# Designing a minibinder for a DUF1850 domain-containing protein

The target is a DUF1850 domain-containing protein.

Target sequence: MGAVVSATVSGPTPKRLIIREQPPGHQVFRSVPVNDNDMVAMTWMHSVDKTPWWEFYDVVGDELVLDCTELALMGAGTPFNAPETELDGDMVRLCGLDEHFPAIRWIHSHRVHHRIYLDDELLLPTQAIDHHVRAEMIVIGD

Starting minibinder: MKTITIRQEPGNAFLSVKDDDGDEDEFPITDAAAELLDDFFLENPDLFDVRKEDNLLTVKIDR

Co-folded model of the target and the binder:
């Protein structure tokens, strides 16, 4: 049995992950609270190989930090000098990338099924944004 | 042989993969993915036949 220290802490306002239309558009598609080290995964599918492409970002400060990517390049051998490279058949996993982005931007496509997960839960299904919308994802502190 | 192209535009990018049997249309990728791939291919000229002209990177992979 331990002592319970009851402190109601009004902690810092959580930062938010925002998925929105790129300017001059202003529609917001998603706005959710996030914390440092939450993981954001974005994926889409190659039309030729029918294999998914994944990008894994950590929330750090007001940025998204790309840590890993997984993609099918060709079924070729070992092509990489990334700090952590792993091969599994046609797929290449590159980790330890540590690339910092204040925003991630794309043209949303139902043809390749762009979609976004937060901590392994589907946050943005493909249908949440119309085809060909210029979208961005950003972290904003309150 | 596969040919990869990456075309960067403001606020987006496109990738295509073409093999010997046909073309694939370009499909959109993130601007982050495009910068990552450009840097990766350009930093490994011994592994890839890479050409960069303006906003277009072309990579040929012989198998």
């Amino acid at each position: 049995m331990g002592a319970v220290v009851s402190a109601t802490v009004s902690g810092p306002t959580p930062k938010r992950l925002i998925i929105r239309e790129q300017p001059p558009g202003h529609q917001v598609f998603r706005s959710v609270p996030v914390n440092d080290n939450d993981m954001v995964a974005m994926t889409w599918m190659h039309s030729v190989d029918k294999t998914p492409w994944w990008e894994f970002y950590d929330v750090v400060g007001d940025e998204l930090v790309l840590d890993c990517t997984e993609l099918a390049l060709m079924g070729a051998g070992t092509p990489f000098n990334a700090p952590e490279t792993e091969l599994d058949g046609d797929m290449v996993r590159l980790c330890g990338l540590d690339e910092h982005f204040p925003a991630i931007r794309w043209i949303h496509s139902h043809r390749v099924h762009h979609r976004i997960y937060l901590d392994d839960e589907l946050l943005l299904p493909t249908q949440a944004i119309d085809h060909h919308v210029r979208a961005e994802m950003i972290v904003i502190g309150d | 042989m596969k040919t990869i192209t990456i075309r960067q535009e403001p606020g987006n990018a496109f990738l295509s993969v073409k093999d010997d049997d046909g073309d694939e249309d370009e499909f959109p990728i993130t601007d982050a993915a495009a910068e990552l791939l450009d840097d990766f291919f350009l930093e490994n000229p011994d592994l890839f036949d890479v050409r960069k002209e303006d906003n277009l990177l072309t990579v040929k992979i012989d198998r």

Every structure and binding outcome here is computed rather than measured.

## Helix 1 and the loop leading into it

Binder loop residue Ile29 rests against target Trp44, while Phe48, in another loop, grazes target Pro79. Where does a variant with Ile29Asn and Phe48Glu stand relative to the starting design?

Behind it in predicted binding, with no reliable placement on the target. Both substitutions trade hydrophobic side chains for polar ones, which may suit these nonpolar partners poorly, but their effects cannot be separated.

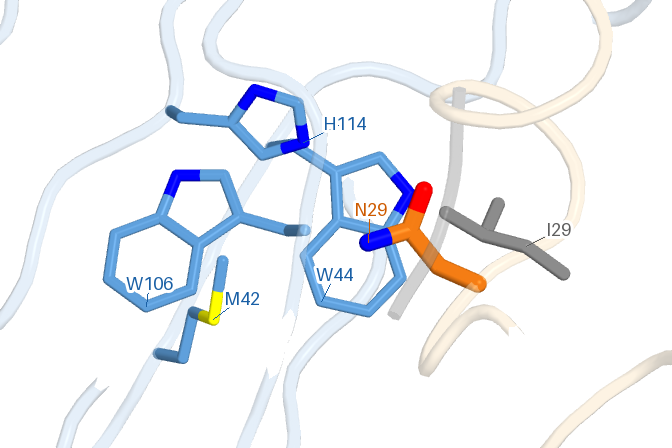
Ile29Asn, with the old side chain in gray, the new one in orange, and target Met42, Trp44, Trp106 and His114 in blue. Only one of the repeated predictions is pictured each time, with dashes for its possible hydrogen bonds; the description keeps to bonds found in a majority of the models.

Binder Lys2, on strand 1, brushes target Met74, and Ala32, in helix 1, sits against target Phe101. What verdict describes the predicted consequence of Lys2Tyr with Ala32Tyr?

Decline. No dependable complex emerges. Tyrosine may be too large for the space that alanine occupies, although the strand substitution could also be responsible.

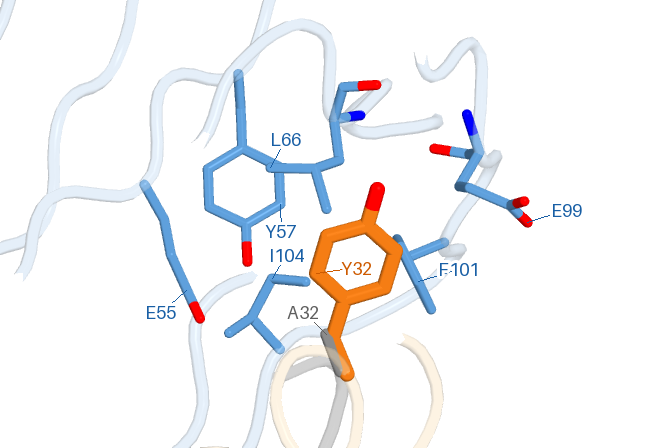
Ala32Tyr, overlaid on the earlier design's pose, near target Tyr57, Phe101 and Ile104.

Phe40, in the binder's helix 1, lies against target Phe80. Is it true or false that Phe40Asp strengthens predicted binding?

False; predicted binding gets weaker, and the binder's position is uncertain. A short, charged aspartate probably makes a poor partner for an aromatic ring.

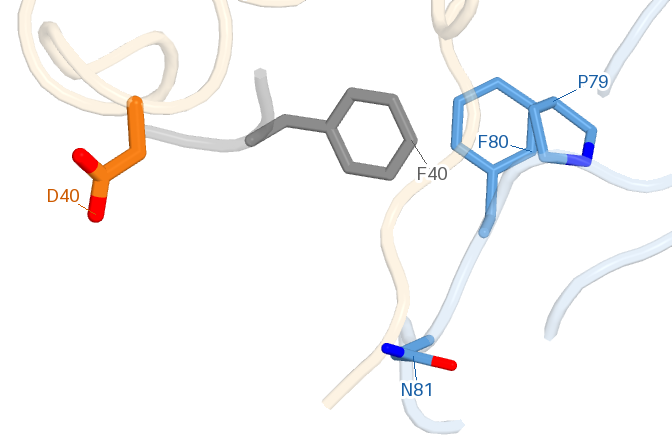
Phe40Asp, overlaid on the earlier design's pose, beside target Pro79, Phe80 and Asn81.

Binder loop residue Pro28 nestles against target Ile107, Ser109 and His114, and its backbone hydrogen-bonds to that histidine. What is the likely effect of Pro28Leu?

Likely a loss in binding, as modelled, with no clear bound arrangement. Leucine is still hydrophobic, so proline's compact shape or its restraint on the backbone may be what matters.

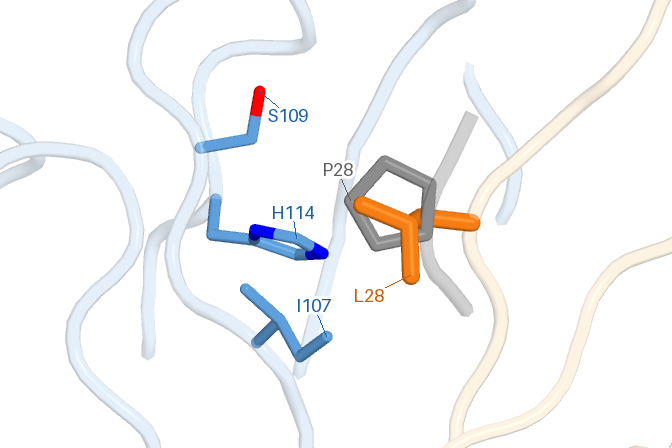
Pro28Leu beside target Ile107, Ser109 and His114.

Suppose Pro28Asn replaces that same proline against target Ile107, Ser109 and His114. Would that be an upgrade?

No, a predicted downgrade, again without a trustworthy pose. A polar side chain fails to stand in for proline just as a nonpolar one does, which points toward the ring itself.

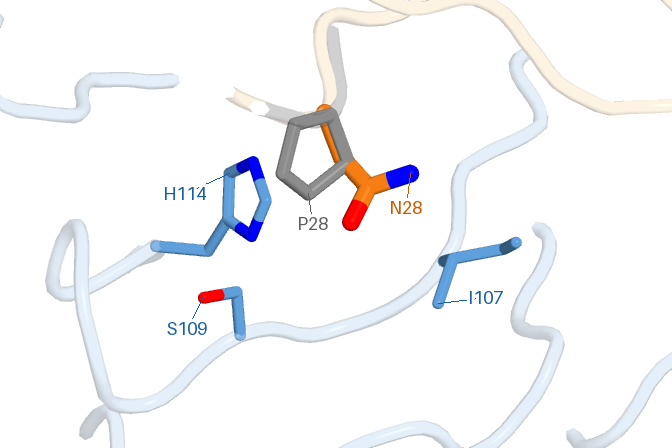
Pro28Asn, overlaid on the earlier design's pose, with target Ile107, Ser109 and His114.

Pro28Ile changes the same contact with target Ile107, Ser109 and His114, while Asn44His alters a binder loop residue with no steady partner. Where does this variant stand against the starting design?

Behind it in the predictions, with its contacts unresolved. The result fits a preference for proline at position 28, though the histidine may contribute.

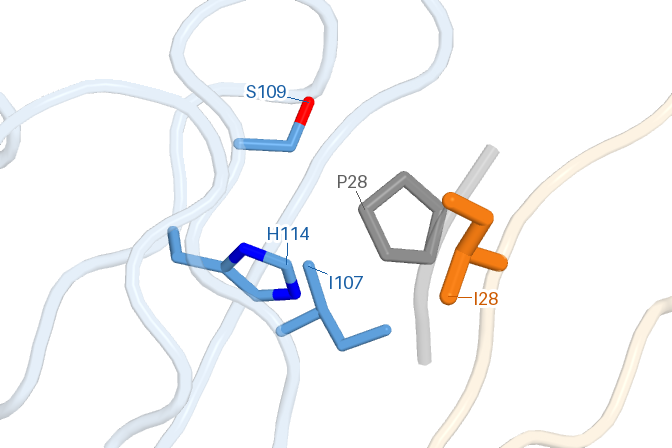
Pro28Ile near target Ile107, Ser109 and His114.

## Helix 1 and the outlying loops

Binder Asn44, in the loop after helix 1, has no consistent target contact. What is the predicted consequence of Asn44Gly alone?

Decline. The binder cannot be placed with confidence, and no lost contact explains why. Glycine might make the loop too flexible.

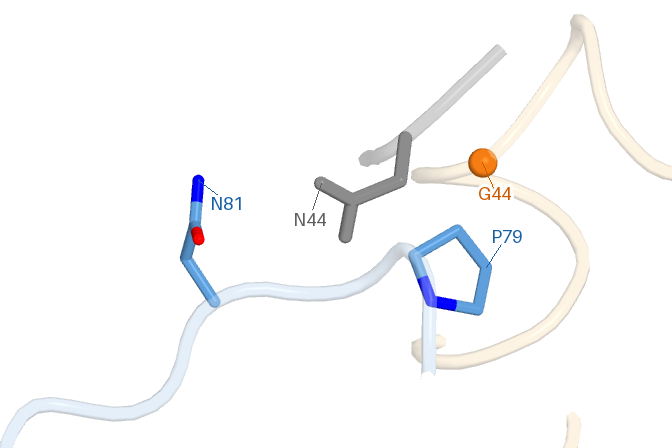
Asn44Gly near target Pro79 and Asn81.

The backbone of binder loop residue Gly11 hydrogen-bonds to target Gln22, and Ile61, on strand 4, touches target Met74. Is it true or false that Gly11Gln with Ile61Val strengthens predicted binding?

False; computed binding weakens, and no convincing complex forms. Glutamine may disfavor a backbone shape that glycine allows, or the shorter valine may cover the methionine less well.

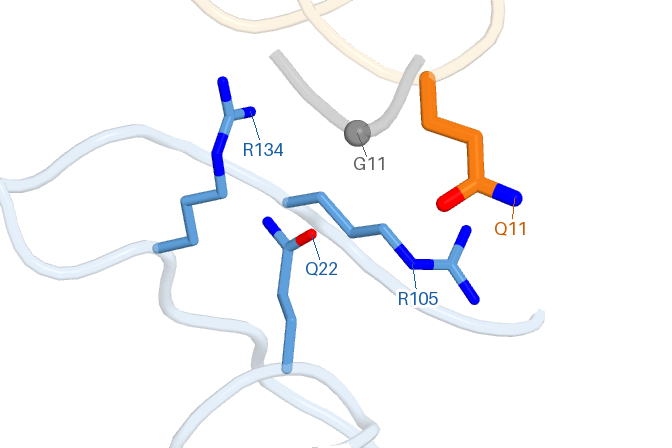
Gly11Gln with target Gln22, Arg105 and Arg134.

Leu36, in the binder's helix 1, fits against target Leu66, Thr69 and Leu97. What is the likely effect of Leu36Gln?

A loss in predicted binding, with the pose left in doubt. This largely nonpolar patch probably offers an amide too little compensation for leaving water.

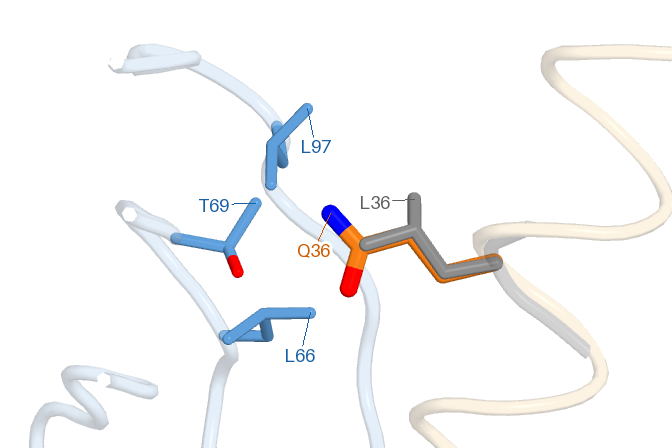
Leu36Gln, overlaid on the earlier design's pose, among target Leu66, Thr69 and Leu97.

Suppose Phe40Leu replaces the helix 1 ring that meets target Phe80. Would that be an upgrade on the starting design?

Yes, a large predicted upgrade, and this variant becomes the best design so far. Leu40 still lies against target Phe80, so the partner alone does not explain the gain. Unlike aspartate, leucine keeps the contact hydrophobic, and it may fit more easily than phenylalanine. Phe40Leu is carried forward.

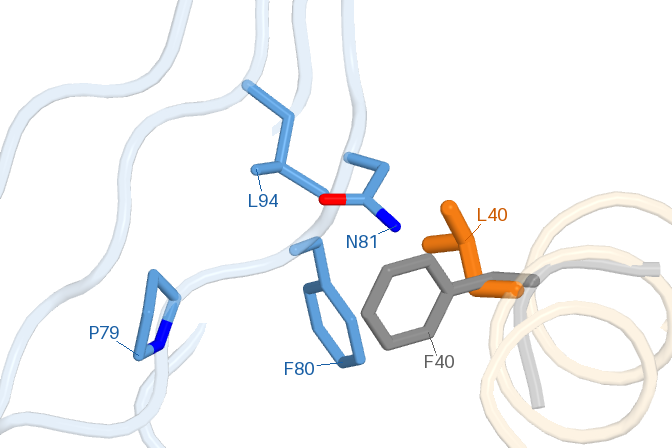
Phe40Leu with target Pro79, Phe80, Asn81 and Leu94.

In the Leu40 design, the binder's Gly11 backbone still bonds to target Gln22, and Asn44 now hydrogen-bonds to target Asn81. Where does Gly11Tyr with Asn44Val stand relative to the best design so far?

Far behind in predicted binding. Tyr11 leans on target Arg105, while Val44, whose side chain cannot hydrogen-bond, only skims Asn81. Binder Asn12 gains a hydrogen bond to target Gln22 but leaves Trp106, and binder Pro10 loses its backbone bond to target Arg134. Disturbance of either loop could account for the drop.

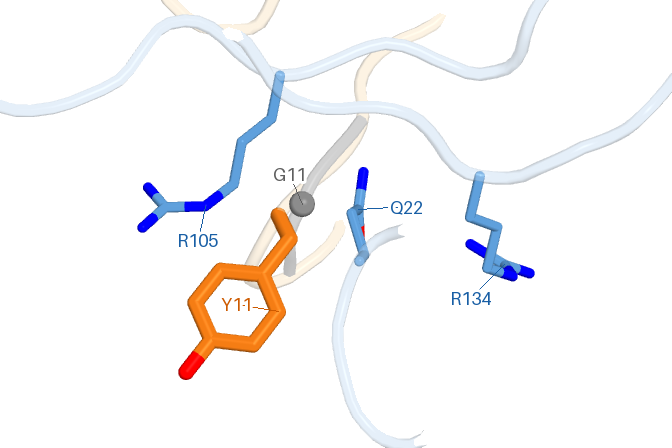
Gly11Tyr near target Gln22, Arg105 and Arg134.

Binder Phe41, in helix 1, also rests on target Phe80. Which word sums up the predicted consequence of Phe41Leu?

Decline, and a steep one. Leu41 makes no lasting target contact, and binder Asn44 loses its bond to target Asn81. The larger ring seems necessary to reach the target from here, so a substitution that helps at one position can hurt at the next.

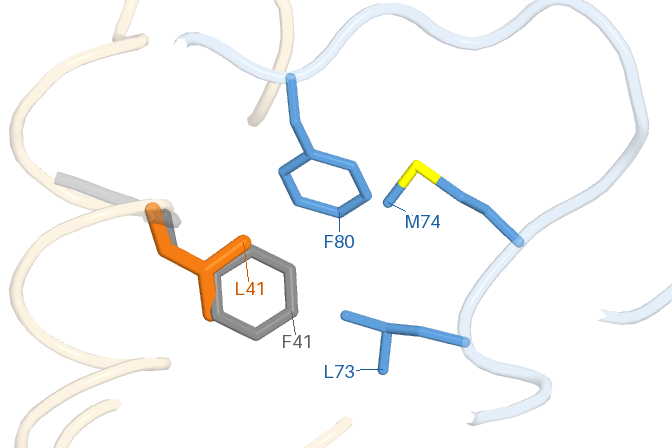
Phe41Leu with target Leu73, Met74 and Phe80.

Gly11Glu changes only the binder loop glycine whose backbone bonds to target Gln22. Is it true or false that this strengthens predicted binding?

False; modelled binding gets much weaker. Glu11 contacts target Arg105 and forms a salt bridge with Arg134, and binder Ile4 gains contact with target Met74. As in the Gly11Tyr variant, however, binder Pro10 loses its bond to target Arg134 and binder Asn12 leaves target Trp106. A side chain here may reshape the loop at a cost the salt bridge cannot repay.

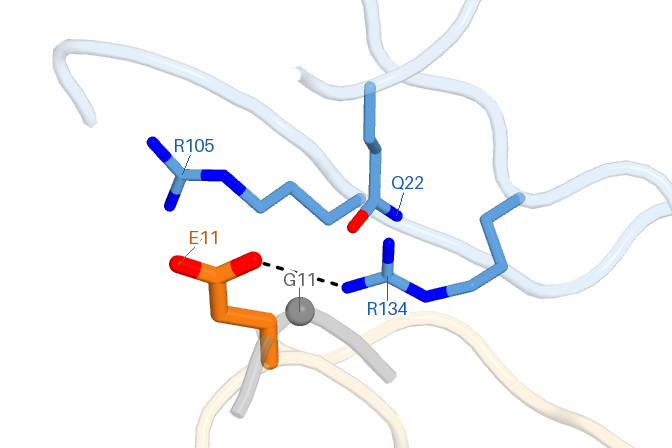
Gly11Glu beside target Gln22, Arg105 and Arg134.

## Around the start of helix 1

Binder Glu35, in helix 1, makes only glancing contact with target Phe101. What is the likely effect of Glu35Arg?

Likely no real change in predicted binding, and the substitution is not kept. Arg35 settles against Phe101, and binder Leu37 picks up target Leu73. Tolerance of a charge reversal suggests a fairly exposed position, where extra contact need not bring a gain.

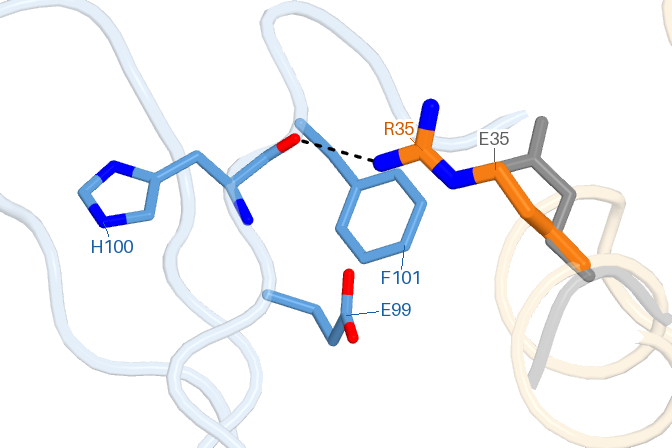
Glu35Arg with target Glu99, His100 and Phe101.

Binder Ile4, on strand 1, grazes target Leu73. Ala33, in helix 1, sits on target Trp44 and bonds through its backbone to target Glu55. Would swapping in Ile4Met and Ala33Lys be an upgrade?

No, a severe predicted downgrade. Met4 has no steady partner. Lys33 presses against target Trp44, Trp53 and Glu55, forms a salt bridge with Glu55, and hydrogen-bonds to Thr69 and the Glu70 backbone. Meanwhile, binder Pro28 loses its bond to target His114. Burying a long, charged side chain may cost more than these contacts return, though Met4 could share the blame.

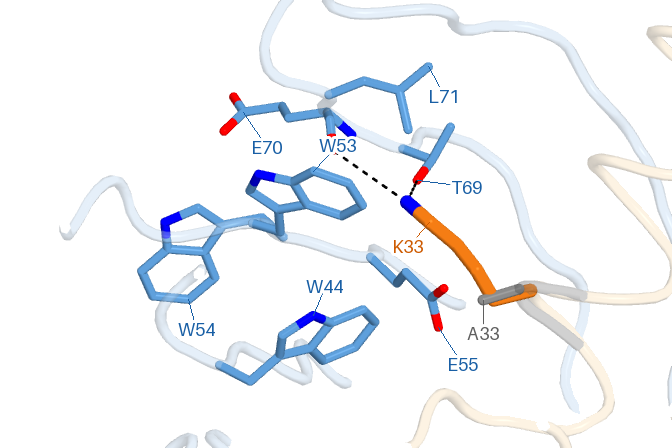
Ala33Lys among target Trp44, Trp53, Glu55, Thr69 and Glu70.

Binder Ile4 only just reaches target Leu73, and loop residue Asp25 lightly touches target His46 and Arg111. Where does Ile4Phe with Asp25Thr stand against the best design so far?

Far behind in the predictions, with no credible bound structure. Such faint original contacts do not explain the loss. Crowding by the new ring or removal of a negative charge near Arg111 might contribute.

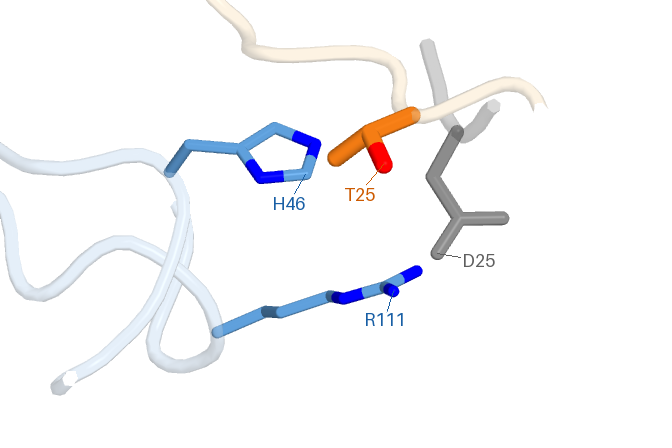
Asp25Thr, overlaid on the earlier design's pose, near target His46 and Arg111.

Binder Thr30, just before helix 1, tucks against target Met42, Trp44 and Ile104 and hydrogen-bonds to Glu55. What word captures the predicted consequence of Thr30Trp?

Decline, by a wide margin. The binder has no well-defined placement. Threonine offers a methyl group and a hydroxyl in a small volume, and tryptophan probably overfills the site.

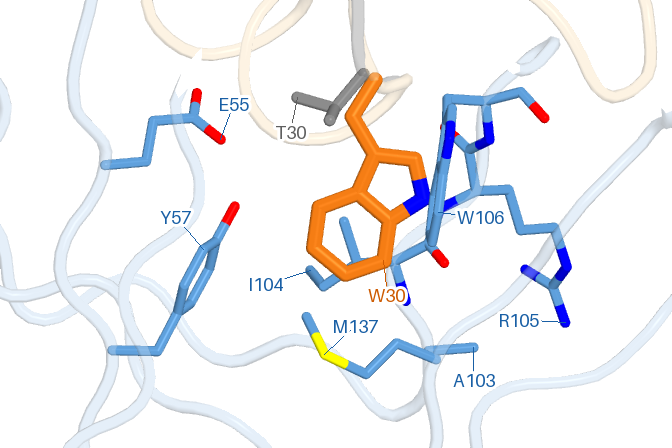
Thr30Trp, overlaid on the earlier design's pose, among target Glu55, Tyr57, Ile104 and Trp106.

## The approach to strand 2 and the face of helix 1

Binder loop residue Pro10 bonds through its backbone to target Arg134, while Glu35, in helix 1, brushes target Phe101. Is it true or false that Pro10Arg with Glu35His strengthens predicted binding?

True, predicted binding improves, and both substitutions are carried forward. His35 lies against target Phe101 and hydrogen-bonds to Glu99, whereas Arg10 sits near the like-charged Arg134. Binder Asn12 and Glu24 gain hydrogen bonds to target Gln22 and His46, respectively, and binder Ile4 meets target Met74. Binder Gly11 loses its bond to Gln22, and Asn12 leaves target Trp106.

Histidine may suit its site by offering both a ring and a hydrogen bond, but neither substitution is tested alone. The contact with target Trp106 appears dispensable here, so its loss may not explain the Gly11 results.

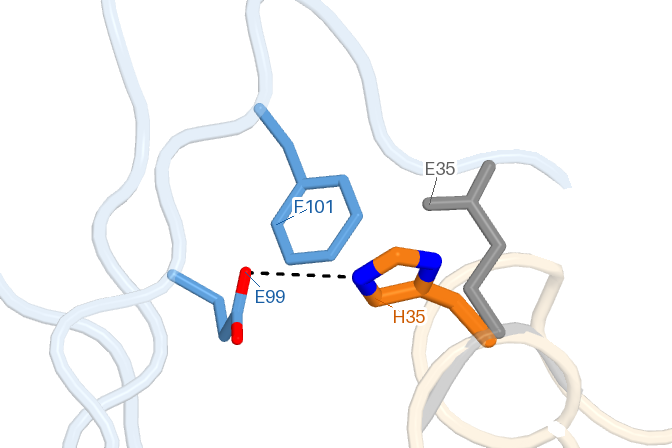
Glu35His beside target Glu99 and Phe101.

Binder Asn12, on strand 2, now bonds to target Gln22 and touches Ile107, while Leu40, in helix 1, rests on target Phe80. What is the likely effect of Asn12Asp with Leu40Glu?

Likely a large loss in computed binding. Asp12 keeps Ile107 but trades the Gln22 bond for a salt bridge with target Arg134, which also bonds to the binder's Arg10 backbone. Glu40 contacts target Phe80 and Asn81 and hydrogen-bonds to the latter's backbone. Binder Glu24 and Leu37 lose target His46 and Leu73, respectively. Charge beside Phe80 is a plausible cause, echoing Phe40Asp, although Asp12 may also matter.

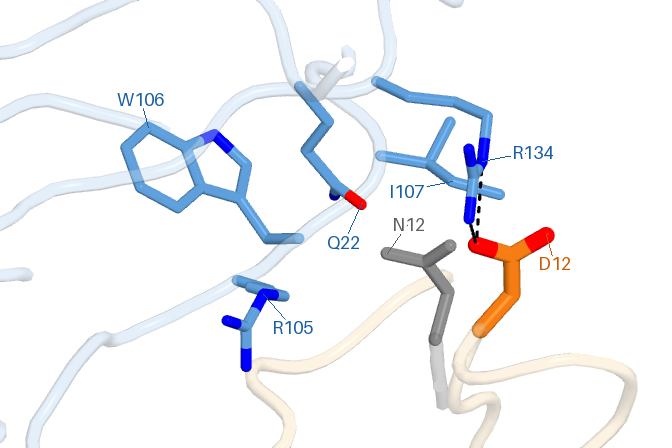
Asn12Asp with target Gln22, Ile107 and Arg134.

## What this target wants from a binder

The best design overall carries Pro10Arg, Glu35His and Phe40Leu. Its interface is confidently modelled, and it is predicted to bind far better than the starting design.

Final sequence: MKTITIRQERGNAFLSVKDDDGDEDEFPITDAAAHLLDDLFLENPDLFDVRKEDNLLTVKIDR

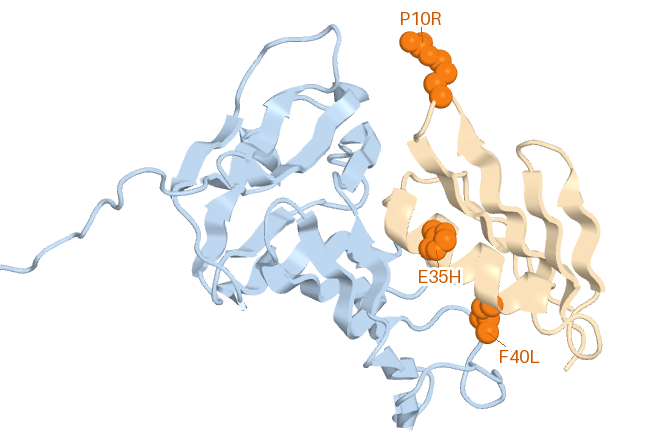
The final complex, with the target pale blue, the binder pale orange, and side chains that differ from the start as orange spheres.

The predictions favor a close fit from binder Phe27 through Ala33. Phe27 and Ile29 cover target Trp44, Pro28 meets target Ile107 and His114, Thr30 bonds to target Glu55, and Asp31 pairs with target Arg105 through hydrogen bonds and a salt bridge. Proline is preferred at binder position 28 and compact threonine at 30. Small side chains also seem best at 32 and 33, though that evidence comes from paired substitutions.

Along helix 1, the predictions favor hydrophobic side chains of a suitable size: leucine at 36 against target Thr69 and Leu97, leucine at 40 against target Phe80, and phenylalanine at 41, which in the final model joins binder Ile4, Phe48 and Ile61 around target Met74. Elsewhere on the binder, they favor glycine at 11, hydrogen-bonding asparagines at 44 and probably 12, and His35 together with Arg10.

The predictions argue against bulk in the close-fitting segment, a polar side chain at 36 and negative charge at 40. They also caution against judging a substitution by its new bonds, since variants that gain salt bridges at binder positions 11, 12 and 33 all lose other contacts and fall far behind in predicted binding.